The binder covers a helical stretch of an ABM domain-containing protein from Eisenbacteria bacterium, along with the adjoining loop and strand. Charged side chains surround a small nonpolar patch there.

Target: MLVIVWEFVVKPERSEDFESLYREDGAWAELFRESPGFVSTTLMKDLKLPLRYMVADRWTSEEAFEEFKRSHAERYQALDLRCQRFTERETELGRFDFVH

Starting binder: GVELLADISEEDEEYLKDAVDEAIESDSPADTLEFKLAGNPGAAAAVRAFLSGEIVPDRADYRGRQLFKRFNFIRILLAPRLQ

Structures and binding changes alike are computed, with no measurement to confirm them. Binder helices 1 and 4 form the interface. Every edit is to the binder, and each variant is built on and compared with the best design so far.

## Variant 1

I24→P + Y62→R + K69→R alters three contacts: I24 with target A78, L81 and R82, Y62 with target R89 and E90, and K69 with target D80. The predicted effect is strongly negative, and no reliable pose emerges. Proline may distort helix 1, though any of the edits could contribute.

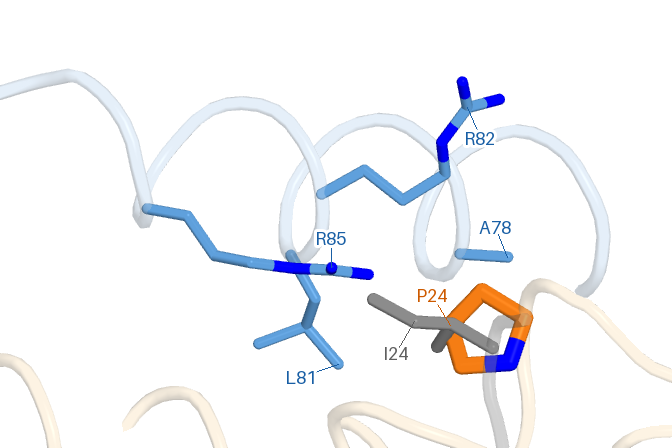
I24→P beside target A78, L81 and R82, with the old side chain gray, the new one orange and target residues blue. Dashes in these pictures mark polar contacts in a single prediction; the discussion ignores those that don't recur across predictions.

## Variant 2

In D21→E + I24→T + F73→Y, D21 rests against target R85, while I24 and F73 share target A78 and L81. The predicted effect is large and negative. The binder's placement becomes uncertain, possibly because smaller, polar threonine covers that patch poorly.

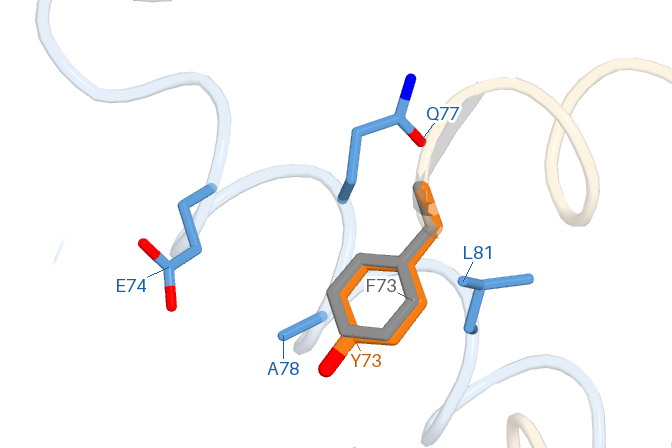
F73→Y near target Q77, A78 and L81.

## Variant 3

E25→Y replaces a helix 1 glutamate that forms salt bridges with target R82 and R85. Alone, it has a strongly negative predicted effect, leaving no dependable pose. Neutral tyrosine presumably cannot replace the charge pairing.

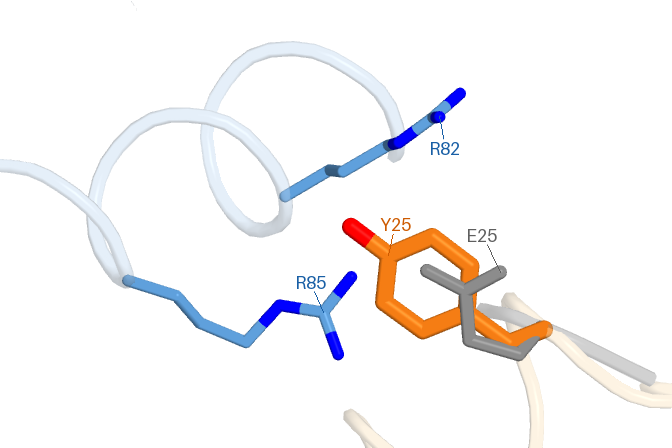
E25→Y overlaid on the earlier pose, with target R82 and R85.

## Variant 4

Y62→N + F73→V + L77→A shrinks helix 4 residues that touch target R89 and E90, the target patch around L81, and target E74, respectively. The predicted effect is sharply negative. No convincing complex forms, perhaps because too much packing surface disappears at once.

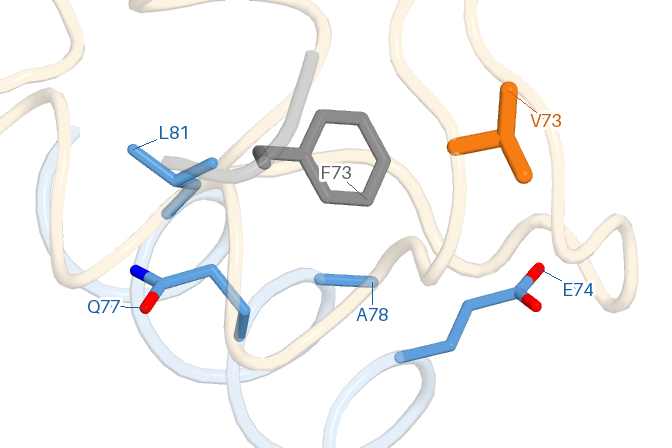
F73→V overlaid on the earlier pose, with target Q77, A78 and L81.

## Variant 5

V20→L + Q66→Y + K69→R changes the binder's partners for target L81, Q84 and D80, respectively. A large negative effect is predicted, with the pose unresolved. All three side chains grow, so crowding is plausible.

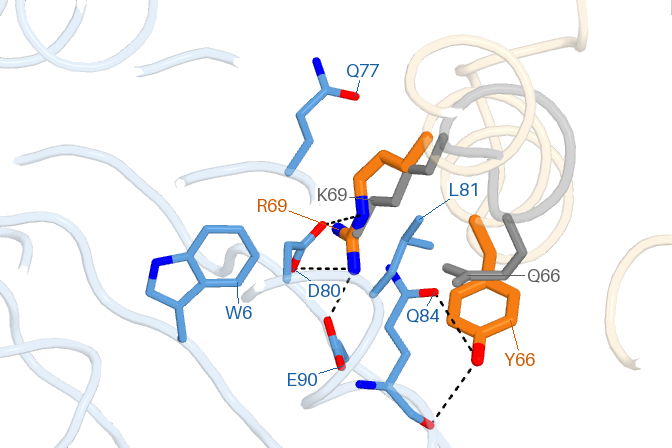
K69→R and Q66→Y near target D80, L81 and Q84.

## Variant 6

Q66→R + F73→Y edits a glutamine hydrogen-bonded to target Q84 and a ring lying on target Q77, A78 and L81. The predicted effect is strongly positive, and both edits carry forward. R66 packs against target Q84, hydrogen-bonds to the target T87 backbone and forms a salt bridge with target E90. Y73 keeps the ring's contacts, and binder K69 gains a hydrogen bond to target Q84. Arginine's reach is a plausible explanation, but neither edit is isolated.

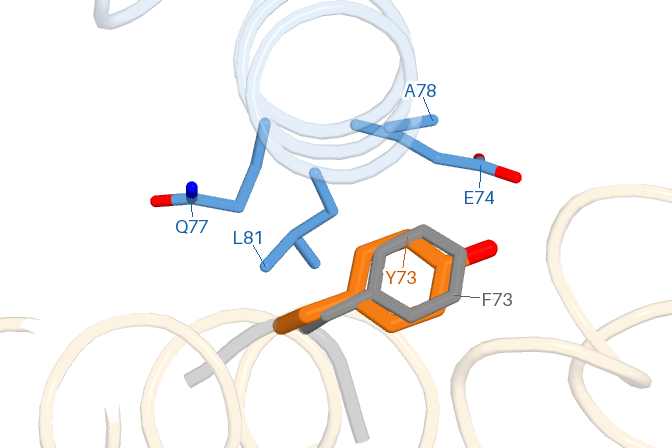
F73→Y beside target Q77, A78 and L81.

## Variant 7

E25→R reverses the charge paired with target R82 and R85. The predicted effect is negative by a wide margin. R25 holds no lasting target contact, which suggests, as tyrosine did, that the salt bridges matter.

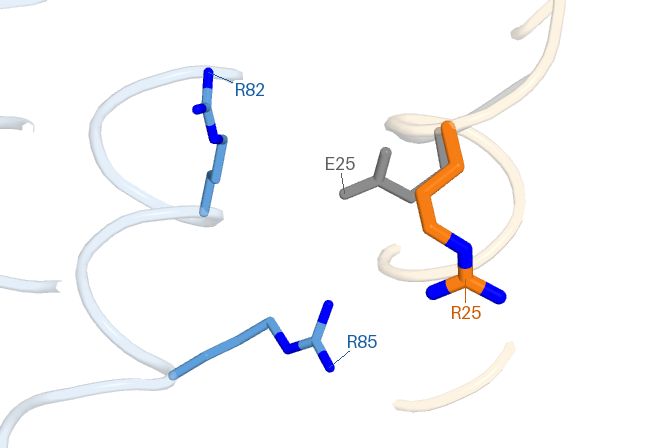
E25→R facing target R82 and R85.

## Variant 8

R66→A + R70→Y removes the arginine linking target Q84, T87 and E90, and replaces another that only grazes target L81. Here the predicted effect is negative. A66 has just a backbone hydrogen bond to target Q84. Y70 packs on target L81 and binder K69 picks up target E90, but these gains apparently fall short of compensating.

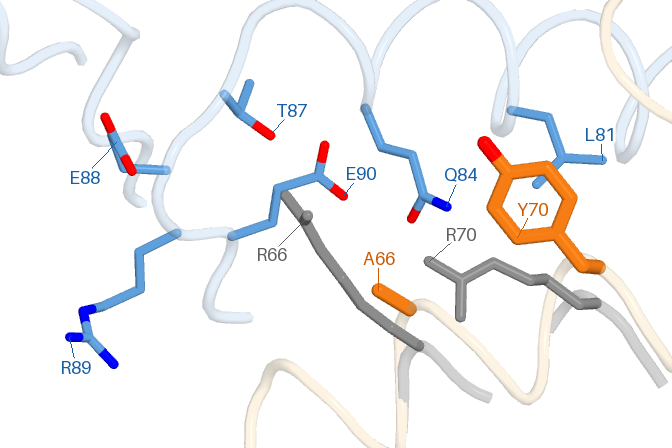
R66→A and R70→Y near target L81, Q84, T87 and E90.

## Variant 9

E25→R + K69→R combines the charge reversal opposite target R82 and R85 with replacing the lysine that contacts target D80 and Q84. The predicted effect is heavily negative. R69 bridges target D80 and E90, but R25 sits near the like-charged target R85. Given variant 7, the reversal could account for the loss.

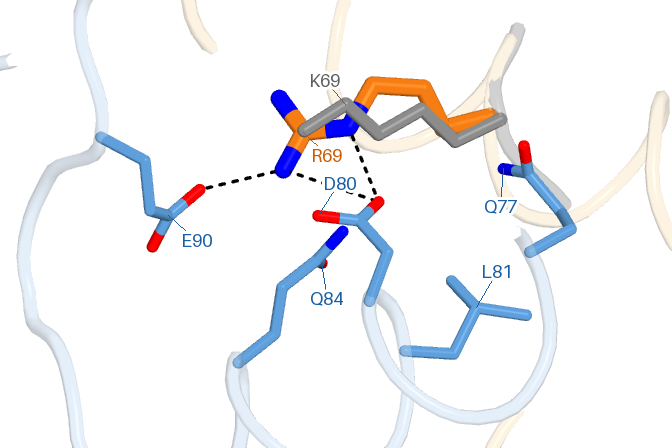
K69→R near target D80, Q84 and E90.

## Variant 10

E25→Q + I76→W neutralizes the partner of target R82 and R85 and enlarges a residue resting on target A73 and E74. The pair has a large negative predicted effect. W76 keeps those neighbors, while Q25 only brushes target R85. Glutamate's shape without its charge seems insufficient, although tryptophan's bulk may also cost something.

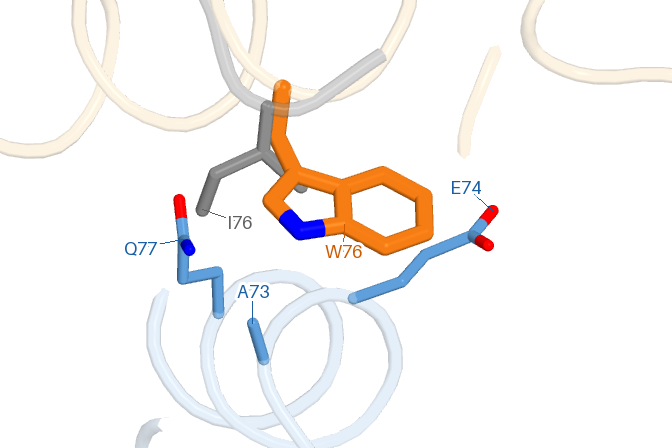
I76→W beside target A73, E74 and Q77.

## Variant 11

I76→L swaps the residue on target A73 and E74 for its isomer. The predicted effect is positive, and the edit is kept. L76 touches the same pair. Elsewhere, binder V20 packs on target L81, binder Y62 packs on target E90 and binder Y73 gains a backbone hydrogen bond with target Q77, while binder K69 loses its bond to target Q84. Leucine suits helices better than isoleucine and may seat helix 4 more comfortably.

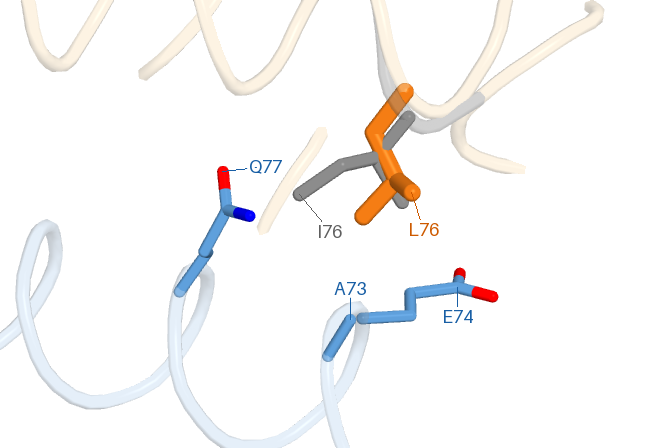
I76→L beside target A73, E74 and Q77.

## Variant 12

L77→R puts a positive charge where leucine packs against target E74. Its predicted effect is strongly negative. R77 keeps the packing and adds a salt bridge to that glutamate, so the contacts do not explain the result.

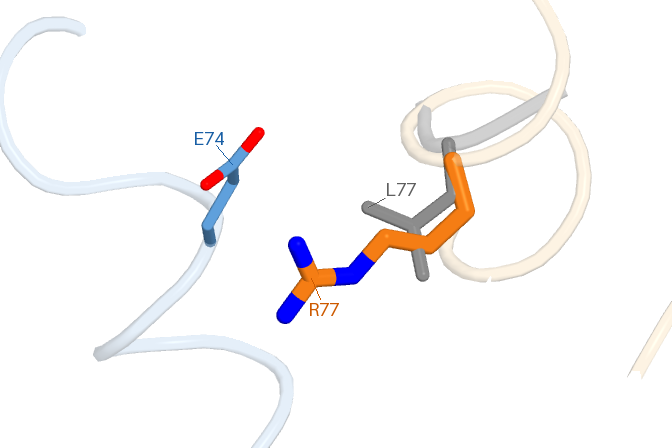
L77→R next to target E74.

## Variant 13

R48→E + Y62→E changes a helix 3 arginine with no stable target contact and the tyrosine lying along target E88, R89 and E90. The predicted effect is severely negative. With no trustworthy pose, the cause cannot be assigned to either edit.

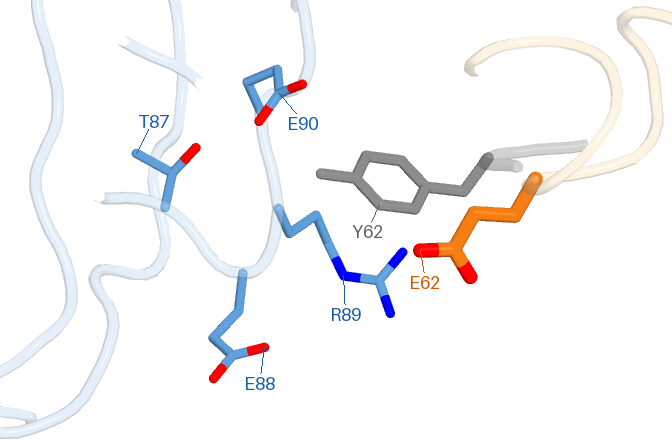
Y62→E overlaid on the earlier pose, with target E88, R89 and E90.

## Variant 14

R65→H + R66→I + K69→R edits an arginine near the like-charged target R89, the arginine bonded to target Q84, T87 and E90, and the lysine paired with target D80. Together they have a large negative predicted effect. H65 makes no steady contact, R69 bridges target D80 and E90, and I66 merely packs on target Q84. Binder Y62 also loses hydrogen bonds to target E88 and E90. The thinner polar network is a likely cause.

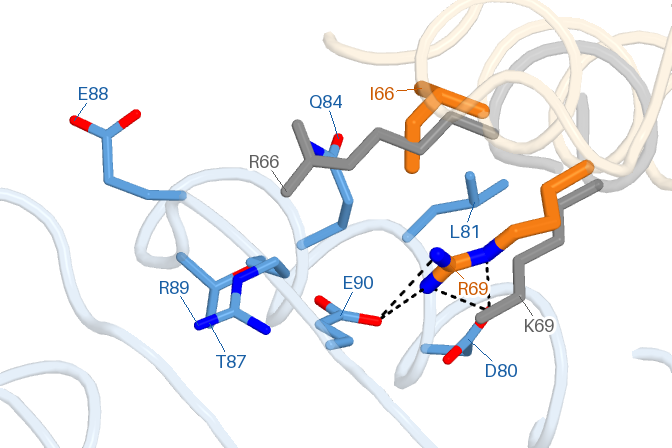
K69→R and R66→I near target D80, Q84, T87 and E90.

## Variant 15

E25→H + L76→M replaces the glutamate between target R82 and R85 and the leucine on target A73 and E74. The predicted effect is deeply negative, and the binder finds no clear placement. This fits a need for negative charge at binder position 25, though methionine's share is unknown.

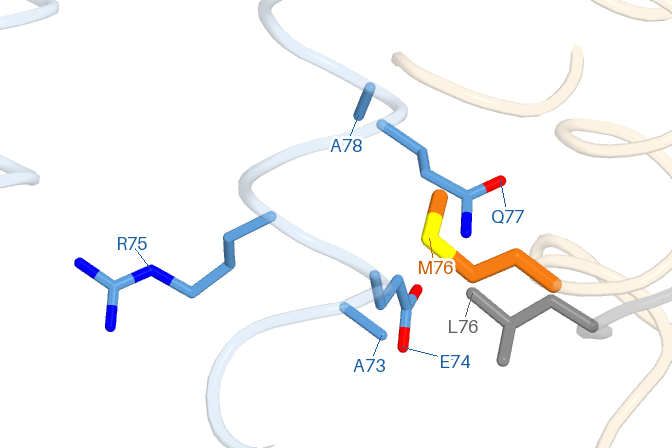
L76→M overlaid on the earlier pose, with target A73, E74 and Q77.

## Variant 16

In I24→H + N72→E, isoleucine covers target A78, L81 and R82, while asparagine hardly reaches target Q77. A strongly negative effect is predicted. E72 stays peripheral, H24 retains only target A78, and binder V20 loses target L81. A polar ring probably fits this patch poorly.

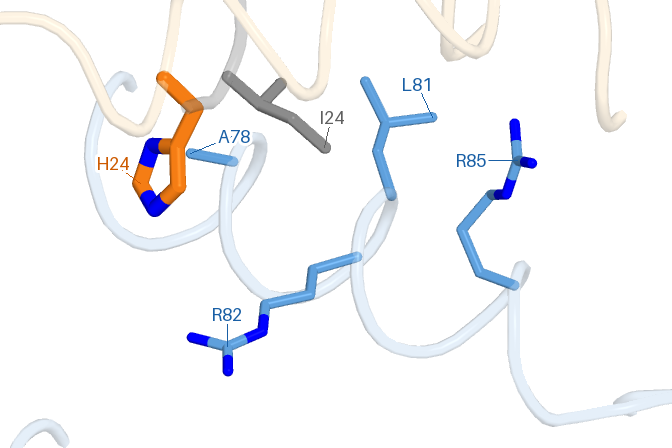
I24→H near target A78, L81 and R82.

## Variant 17

L5→S + Y62→E + A79→G changes two residues without steady target contacts, plus the tyrosine along target E88, R89 and E90. The predicted effect is positive, and all three carry forward. S5 and G79 remain off the interface. E62 packs on target R89, whose charge it complements, and hydrogen-bonds to the target E90 backbone. Binder K69 takes over the target E90 salt bridge from binder R66, and binder D21 packs on target R85. No edit can be credited alone, especially as Y62→E fared differently alongside R48→E.

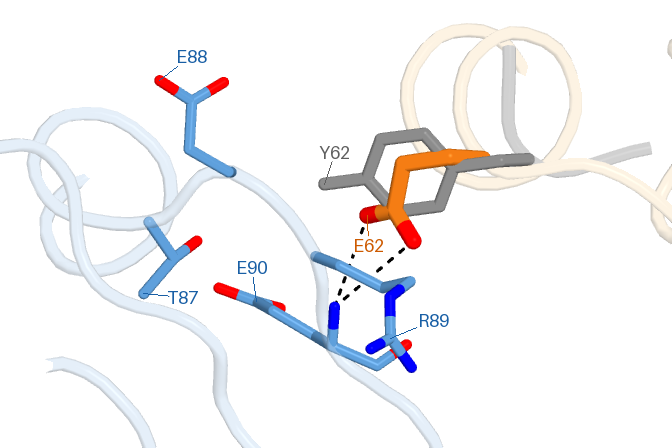
Y62→E beside target E88, R89 and E90.

## Variant 18

L77→K changes the leucine resting on target E74. The predicted effect is negative. Like arginine, lysine keeps the packing and adds a salt bridge. Perhaps an exposed ion pair is worth less here than leucine's nonpolar surface.

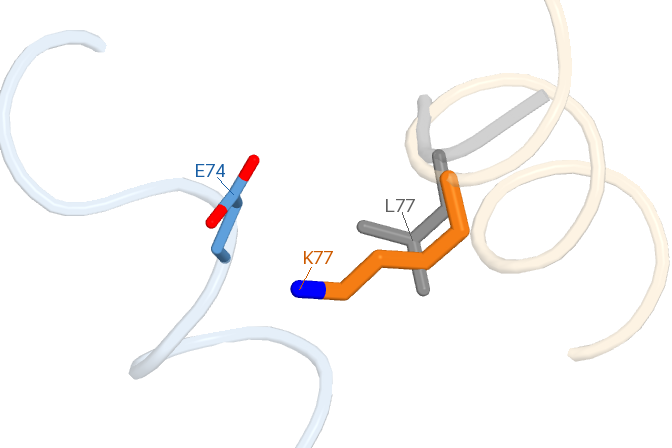
L77→K next to target E74.

## Variant 19

K69→R + R70→T + L76→F edits the lysine bridging target D80 and E90, an arginine skimming target L81, and the leucine on target A73 and E74. The predicted effect is large and negative. R69 keeps both bridges and hydrogen-bonds to target Q84, while T70 stays marginal. F76 extends to target Q77, and binder Y73 loses its backbone hydrogen bond there. The bulkier ring may shift helix 4, but the cause is unclear.

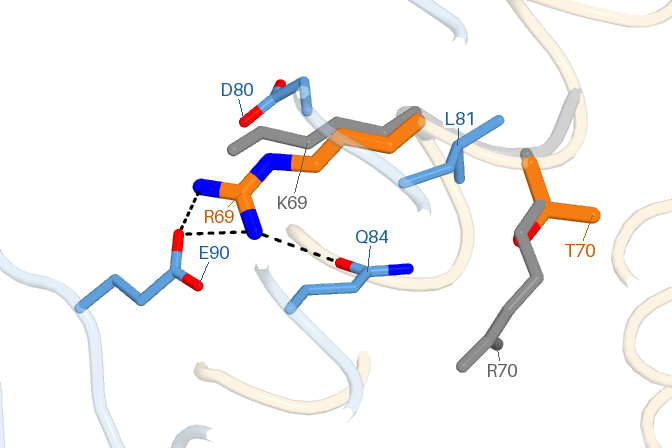
K69→R and R70→T near target D80, L81, Q84 and E90.

## What the target wants

The best design overall is variant 17, carrying L5→S + Y62→E + Q66→R + F73→Y + I76→L + A79→G. Its interface is confidently modelled, and the predicted effect relative to the start is strongly positive.

Final binder: GVELSADISEEDEEYLKDAVDEAIESDSPADTLEFKLAGNPGAAAAVRAFLSGEIVPDRADERGRRLFKRFNYIRLLLGPRLQ

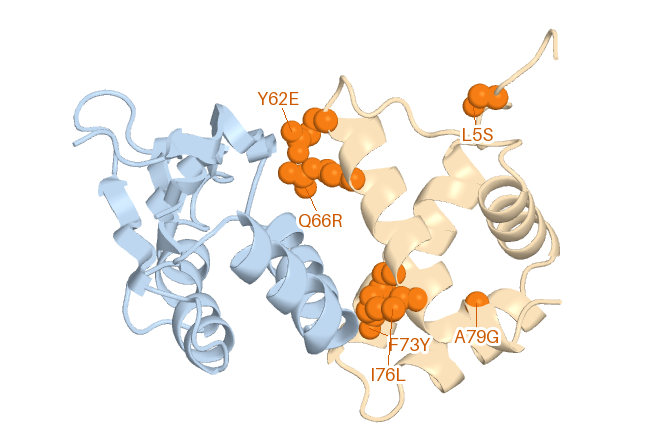
The final complex, with the target pale blue, the binder pale orange and side chains that differ from the start as orange spheres.

The predictions favor covering target A78 and L81 with nonpolar and aromatic side chains: binder I24 and Y73, supported by V20. Beside them, binder E25 supplies the negative charge for target R82 and R85, and every variant replacing it loses heavily.

Along helix 4, they favor R66 for hydrogen bonds to target Q84, T87 and E88, and K69 for salt bridges to target D80 and E90. Position 62 can hold tyrosine or, in the final combination, glutamate against target R89. Leucine is preferred at binder positions 76 and 77, over target A73 and E74.

The predictions argue against neutral or positive residues at binder position 25 and positive ones at 77, even when a salt bridge results. Less directly, since these edits came in groups, they disfavor proline or polar residues at 24, nonpolar residues at 66, arginine at 69 and large rings at 76.